Engineer: What is the target?

Analyst: Dodecin from Lutibacter. The site comprises the loop around an exposed isoleucine, the adjoining helix, and an acidic turn with its flanking strands.

Engineer: The target sequence is: MAVMKVIEVMASSTISWEEATKNAVEHASKSVKHIKSAFVQSQSVVVNDNEISEFRVNVKITFEVE

The starting antibody Fv is: VH: EVQLQQSGAELVRPGASVKLSCTASGFTDTHNYTHWVKQRPEQGLEWIGRIDPKYGTTRYAPKFQDKATITADTSSNTAYLQLSSLTSEDTAVYYCTRRGNPYLRILEYWGQGTTLTVSS VL: DIQMTQTTSSLSASLGDRVTISCRASQDISTFLNWYQQKPDGTVKLLIYYTNNLQSGVPSRFSGSGSGTDYSLTISNLEQEDIATYFCQQTYSSPYTFGGGTKLEIK

Computed backbone of the complex, before any changes:
């Protein structure tokens, strides 16, 4: 069984939570390899002018170290 | 297919009122904002305001607050722009626009435009 | 109200050229900047939304960039069908104001 590490990242998008999640994984891939899964722990929004302006996610990224 | 069909050209006298219409077809979400945009001859575009047809709530540019009234009839999928106390400054082409995605702040689909001429 | 300025009101270029149209906001609009094309017959369509997202059906020779107050639309490999007026629009805060437009002519 391989050893796994988990890191937590926060990411955002002006488009959607789906795009924010993609951004989280893409950013993590610049510093870690062998990403196996991403768990979206929370979704939130920023509001501007009484409308949603930003979609935010808190994501736990799991990757293989051995 | 998605379409916004606007009412025909209008020729009106100063001081009158006019009501322009915009009928949507092919949209799957009836909650999308409908916007109105003004373009005077050889000038830029001006955002007039918008309506959320589900709740009837409106937002207007301050310049148009006392000039324009935006309404909607969800049963006919039609939005209306009423302009009051018409002057020569109201002579323009008026566009209705709508978004497909309910969360993006974009004017994705445009009607063909309605020409309004205010002539004494 | 946020003022949108397109300092170039008209622009002439040759087929195959690359042109850049500038748009400046009076305050930071956090990438909420859209580009529209108006053909000579009055037809308007969305080209790019939120600075650099290409609308479906728009040729890839159109692209956008910018941040803060400064934004641009780039058209590469100009074609005859690109004769139009191009408007920027901010949707950060209502009223959703437009730039004055840049008319593109092909010589």
């Amino acid at each position: 069984m391989a050893v796994m590490k988990v890191i937590e990242v926060m990411a955002s998008s002006t488009i959607s939570w789906e795009e924010a999640t993609k951004n989280a994984v893409e950013h993590a891939s610049k510093s870690v390899k062998h990403i196996k899964s991403a768990f979206v722990q929370s979704q939130s929004v920023v509001v501007n002018d009484n409308e949603i302006s930003e979609f935010r996610v808190n994501v736990k990224i799991t990757f293989e170290v051995e | 297919e998605v379409q916004l069909q606007q009412s025909g050209a209008e020729l009106v006298r100063p001081g009158a009122s006019v009501k322009l219409s915009c009928t949507a077809s092919g949209f799957t979400d009836t909650h999308n904002y409908t916007h109105w945009v003004k373009q005077r001859p050889e000038q830029g575009l001006e955002w007039i305001g918008r309506i959320d047809p589900k709740y009837g709530t409106t937002r207007y540019a301050p310049k148009f607050q006392d000039k324009a009234t935006i309404t909607a009839d969800t049963s006919s999928n039609t939005a209306y722009l009423q302009l009051s106390s018409l002057t020569s400054e109201d002579t323009a082409v008026y566009y209705c626009t709508r978004r497909g995605n309910p969360y993006l702040r974009i004017l994705e689909y445009w009607g063909q435009g309605t020409t309004l001429t205010v002539s004494s | 109200d946020i003022q949108m300025t397109q300092t170039t009101s008209s622009l002439s270029a040759s087929l195959g050229d690359r042109v850049t149209i500038s748009c400046r906001a009076s305050q930071d609009i956090s990438t909420f900047l859209n580009w529209y094309q108006q053909k000579p017959d009055g037809t308007v369509k969305l080209l790019i939304y939120y600075t650099n997202n290409l609308q479906s059906g728009v040729p890839s020779r159109f692209s956008g960039s910018g941040s803060g107050t400064d934004y641009s639309l780039t058209i590469s490999n100009l074609e005859q069908e690109d004769i139009a007026t191009y408007f920027c629009q901010q949707t950060y805060s209502s009223p959703y104001t437009f730039g004055g437009g840049t008319k593109l002519e092909i010589k």

Analyst: Numbering is sequential along each chain. H: and L: mark the antibody's heavy and light chains, and target residues have no prefix. Every structure and outcome here is a computer prediction, with no assay behind it.

Engineer: How should the H:Arg105Met, L:Tyr49Trp mutant rank against the parent sequence, our best design so far?

Analyst: Below it in predicted binding. H:Arg105, in CDR-H3, forms a salt bridge with Glu51 and hydrogen bonds to the backbone of Asn48, Glu51 and Ile52, which methionine cannot replicate. Framework residue L:Tyr49 rests against Ile15. The mutant has no reliable pose, and either substitution could be responsible.

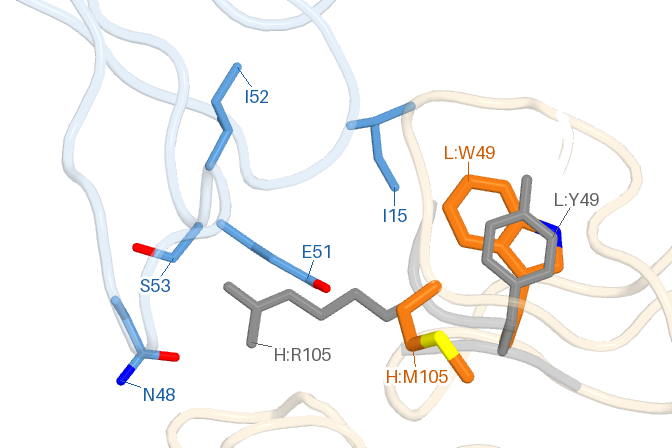
H:Arg105Met and L:Tyr49Trp overlaid on the parent pose near Ile15 and Glu51, with old side chains gray, new ones orange and target residues blue. Here and below, any dashes link polar atoms that lie close in one sampled model; the text goes by what most predictions agree on, which may be fewer bonds.

Engineer: True or false: H:Arg105Thr with L:Ser93Pro would cost some binding.

Analyst: True, a loss is predicted, and the pose is uncertain. Threonine lacks arginine's reach and charge, while proline may constrain CDR-L3 where L:Ser93 grazes Asp49.

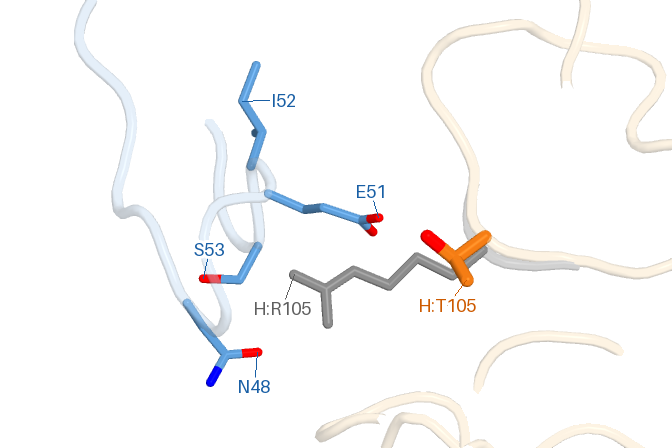
H:Arg105Thr overlaid on the parent pose beside Asn48, Glu51, Ile52 and Ser53.

Engineer: Is L:Asn53Tyr with L:Ser93Leu expected to keep, gain or lose binding?

Analyst: It is likely to gain. In CDR-L2, L:Asn53 only brushes Ile15, whereas tyrosine lies against Ile15 and Glu19 and hydrogen-bonds to the latter. L:Leu93 also makes fuller contact with Asp49. Both may contribute, and this mutant becomes the parent sequence.

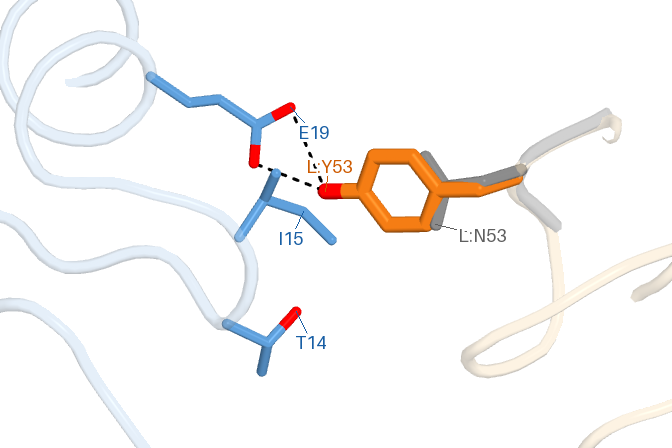
L:Asn53Tyr with Thr14, Ile15 and Glu19.

Engineer: Is the H:Arg59Tyr, L:Phe32Val, L:Tyr49Trp mutant worse at binding?

Analyst: Yes, far worse in the prediction, with no dependable pose. It gives up the salt bridge from H:Arg59 in CDR-H2 to Asp49, shrinks the CDR-L1 side chain covering Ser53, and adds bulk beside Ile15. Their effects cannot be separated.

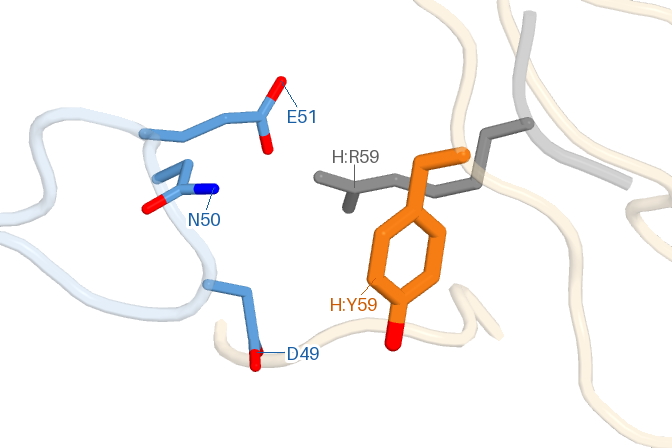
H:Arg59Tyr with Asp49, Asn50 and Glu51.

Engineer: How does binding shift, if at all, with H:Tyr33Asn and H:Arg105Ser?

Analyst: Predicted binding shifts sharply downward, and the pose is unresolved. H:Tyr33, in CDR-H1, hardly meets Glu51, so losing arginine's charge and hydrogen bonds is the more obvious suspect, though it isn't isolated.

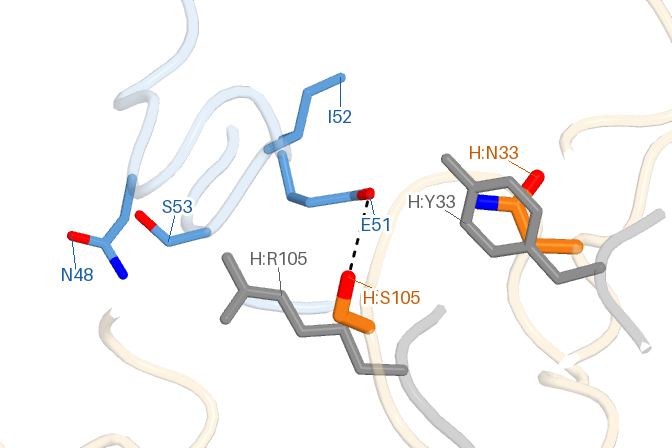
H:Arg105Ser and H:Tyr33Asn with Asn48, Glu51, Ile52 and Ser53.

Engineer: Where should H:Tyr103Arg rank against the parent sequence?

Analyst: Below it, as modelled. This CDR-H3 tyrosine sits against Ile52 and Phe55, and the mutant has no trustworthy pose. In this parent, a flexible, charged side chain may cover that hydrophobic patch less well.

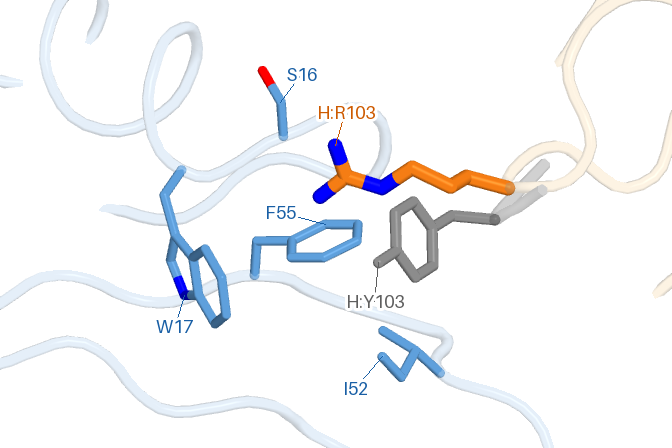
H:Tyr103Arg with Ser16, Trp17, Ile52 and Phe55.

Engineer: True or false: H:Tyr33Phe would cost some binding.

Analyst: False; predicted binding is retained. Either ring just skims Glu51, so the hydroxyl seems dispensable. The parent sequence stays.

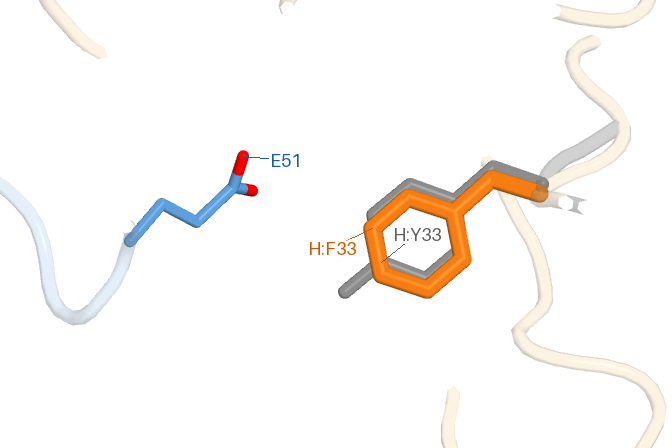
H:Tyr33Phe beside Glu51.

Engineer: Should L:Tyr49Ser keep, gain or lose binding?

Analyst: It is likely to lose a great deal. Serine removes the ring beside Ile15, and no convincing pose emerges. That ring may both shield the isoleucine and support neighbouring antibody loops.

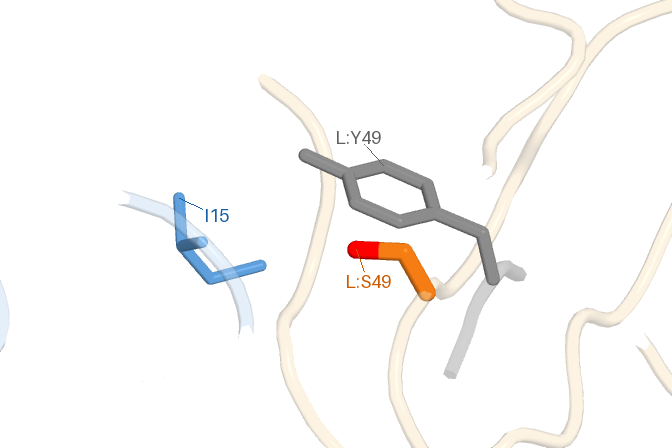
L:Tyr49Ser beside Ile15.

Engineer: Does combining L:Tyr49Arg, L:Tyr50Glu and L:Leu93Glu make binding worse?

Analyst: Yes, much worse by prediction, with the pose undetermined. Charges replace the rings against Ile15, including L:Tyr50 of CDR-L2, which also covers Thr14. Another glutamate lands near acidic Asp49. Burying charge and pairing like charges are both plausible costs.

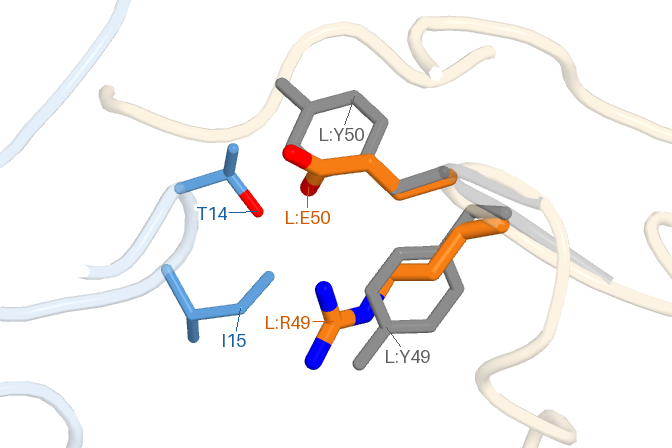
L:Tyr50Glu and L:Tyr49Arg overlaid on the parent pose beside Thr14 and Ile15.

Engineer: Does binding shift with H:Arg50Lys?

Analyst: The prediction hardly moves. Lysine keeps this CDR-H2 salt bridge to Glu51. H:Arg99 takes over from H:Arg105 in also pairing with Glu51, while H:Arg105 leaves Ser53 and H:Arg59 loses its hydrogen bond to the Asp49 backbone. Either positive residue seems adequate, and the parent sequence stands.

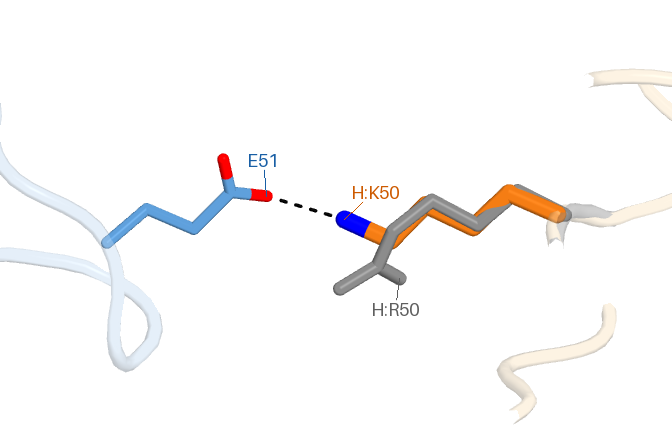
H:Arg50Lys beside Glu51.

Engineer: How should L:Thr31Arg with L:Tyr96Arg rank?

Analyst: Below the parent sequence in predicted binding, without a credible pose. L:Thr31 in CDR-L1 only grazes Thr14, as L:Tyr96 in CDR-L3 does Glu51. Those light contacts explain little, though another arginine might crowd the ones already around Glu51.

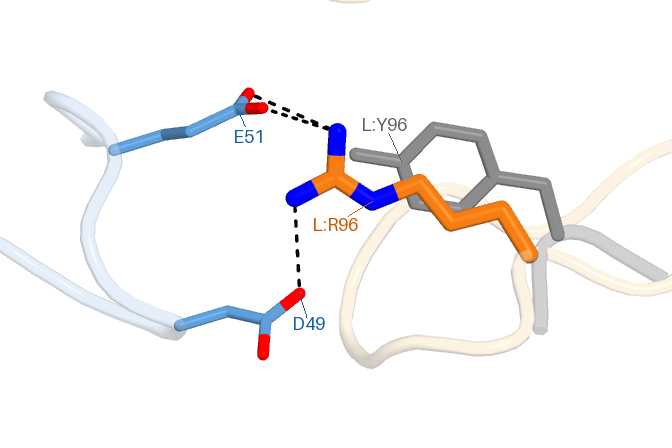
L:Tyr96Arg with Asp49 and Glu51.

Engineer: True or false: L:Tyr92Trp would cost some binding.

Analyst: False; it is predicted to gain. Both CDR-L3 rings lie on Asn48, and the broader indole probably covers it better. L:Phe32 also settles against Thr14, while L:Tyr49 eases off Ile15. This becomes the parent sequence.

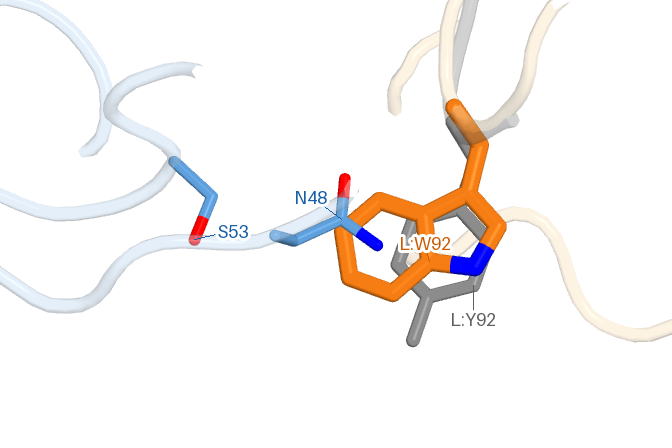
L:Tyr92Trp with Asn48 and Ser53.

Engineer: Are H:Asn101Asp, H:Tyr103Arg and L:Tyr49Phe together expected to keep, gain or lose binding?

Analyst: They are likely to gain, and all carry forward. Position H:101 in CDR-H3 has no persistent target contact either way, H:Arg103 retains contact with Phe55, and L:Phe49 skims Ile15 as tyrosine does. H:Arg99 gains a salt bridge to Glu51, while H:Arg105 trades its own for packing. Since H:Tyr103Arg alone ranks lower in an earlier parent, context evidently matters, but no single substitution can take the credit.

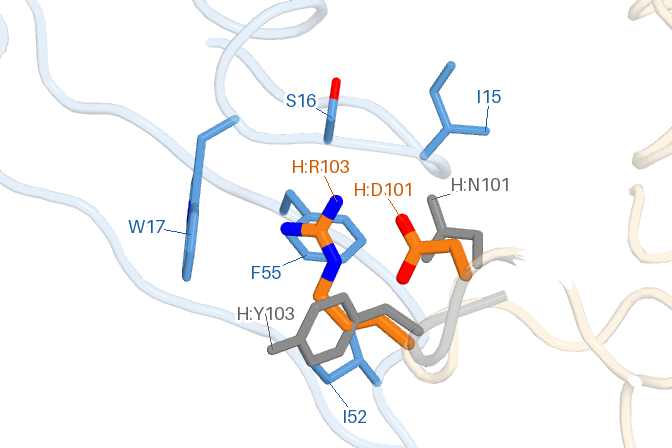
H:Tyr103Arg and H:Asn101Asp with Ile15, Trp17, Ile52 and Phe55.

Engineer: Is the H:Leu104Ile, L:Tyr53Gly, L:Leu93Pro mutant a worse binder?

Analyst: Yes, the prediction is far worse. H:Ile104 in CDR-H3 keeps Ile15 and adds Phe55, and L:Phe49 closes on Ile15. However, glycine abandons Ile15 and Glu19, proline scarcely reaches Asp49, and H:Arg105 stops packing against Glu51. Those losses probably outweigh the gains.

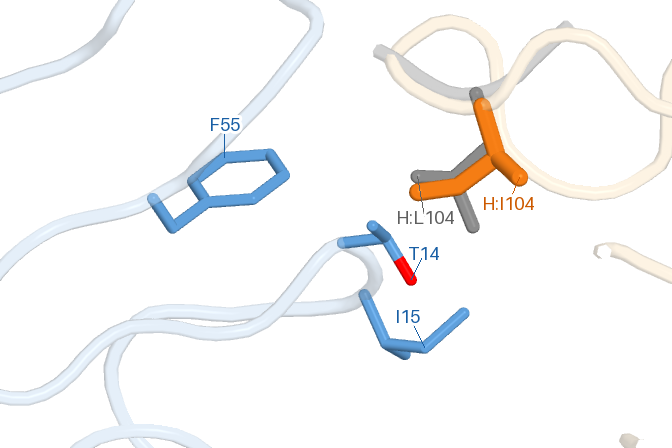
H:Leu104Ile with Thr14, Ile15 and Phe55.

Engineer: Which way, if any, does binding shift with H:Arg105Lys and L:Ser94Thr?

Analyst: It stays about level in the model, so the parent sequence remains. Lysine rests against Glu51 without arginine's hydrogen bonds, and threonine preserves serine's bonds from CDR-L3 to Asp49. L:Trp92 gains a backbone hydrogen bond to Asn48, while H:Arg59 and L:Tyr96 lose hydrogen bonds to Asp49 and Glu51, respectively. A long, positive side chain at H:105 may matter more than its exact bonds.

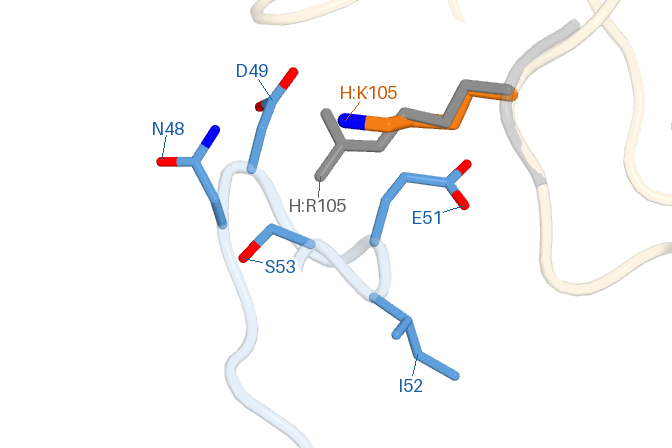
H:Arg105Lys with Asn48, Asp49, Glu51, Ile52 and Ser53.

Engineer: Where should H:Leu104Phe with L:Leu93Glu rank?

Analyst: Far below the parent sequence in predicted binding. Phenylalanine still meets Ile15, but glutamate keeps little of leucine's contact with Asp49. Repulsion between the acids is plausible, although the bulkier ring could also contribute.

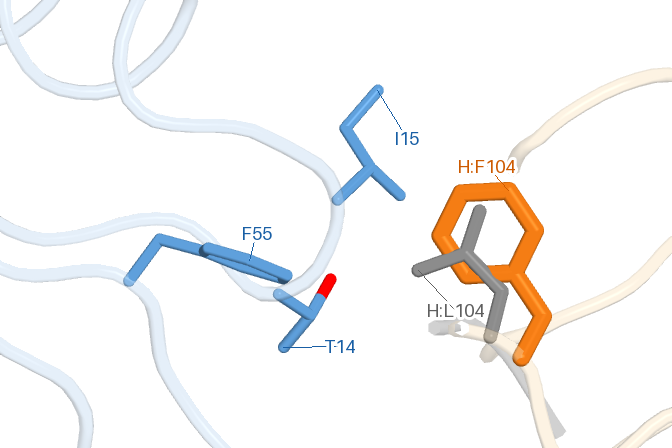
H:Leu104Phe with Thr14, Ile15 and Phe55.

Engineer: True or false: L:Thr31Gly with L:Tyr96Gly would cost some binding.

Analyst: True, the model predicts a loss. The faint Thr14 contact goes, as does the hydrogen bond L:Tyr96 makes to Glu51 in this parent. H:Arg59 and L:Ser94 lose hydrogen bonds to Asp49, and H:Arg105 no longer packs against Glu51, suggesting that the grip on the whole turn loosens.

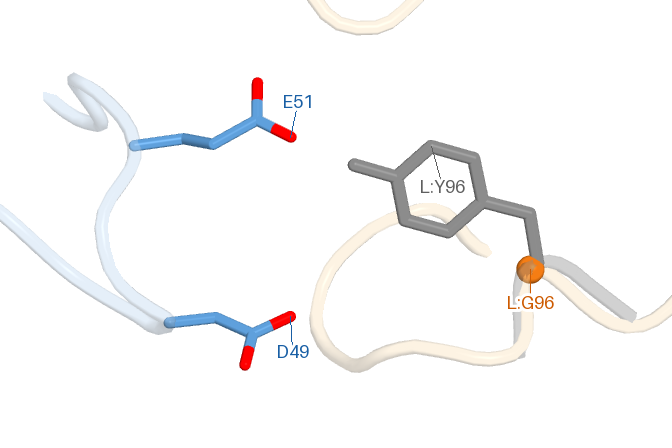
L:Tyr96Gly with Asp49 and Glu51.

Engineer: Which design comes out best?

Analyst: The one carrying H:Asn101Asp, H:Tyr103Arg, L:Tyr49Phe, L:Asn53Tyr, L:Tyr92Trp and L:Ser93Leu. Its predicted binding is far better than the start's, with moderate confidence in the interface.

Its sequence is: VH: EVQLQQSGAELVRPGASVKLSCTASGFTDTHNYTHWVKQRPEQGLEWIGRIDPKYGTTRYAPKFQDKATITADTSSNTAYLQLSSLTSEDTAVYYCTRRGDPRLRILEYWGQGTTLTVSS VL: DIQMTQTTSSLSASLGDRVTISCRASQDISTFLNWYQQKPDGTVKLLIFYTNYLQSGVPSRFSGSGSGTDYSLTISNLEQEDIATYFCQQTWLSPYTFGGGTKLEIK

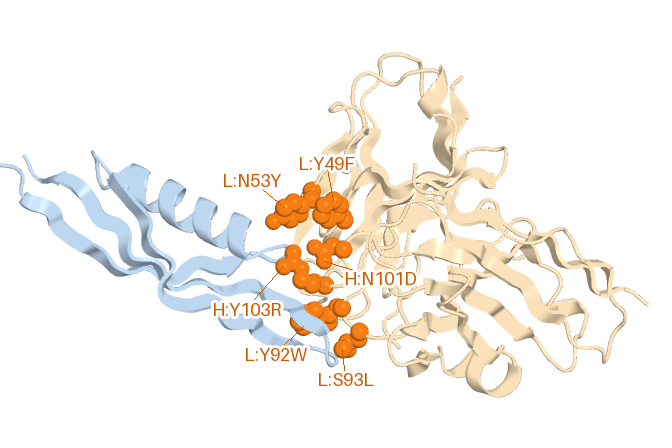
The whole final complex, with the target pale blue, the antibody pale orange and side chains that differ from the start as orange spheres.

Engineer: What does this target want from a binder?

Analyst: The predictions favor positive side chains around the acidic turn: H:Arg59 at Asp49, and H:Arg50, H:Arg99 and H:Arg105 at Glu51, with lysine tolerated at H:50 and, alongside L:Ser94Thr, at H:105. Hydroxyls at L:94 and L:96 add hydrogen bonds there.

They also favor broad or nonpolar coverage: L:Phe32, L:Tyr50 and H:Leu104 over Thr14 and Ile15, a tyrosine or phenylalanine at L:49, L:Tyr53 reaching Glu19, L:Trp92 on Asn48 and L:Leu93 against Asp49. H:Arg103 covers Phe55, but is favored only with its accompanying substitutions.

The clearest thing to avoid is serine at L:49. Mutants with a neutral H:105, an acid or proline at L:93, charges against Ile15, or arginine or glycine at L:96 also rank lower, though each of those warnings rests on combined substitutions.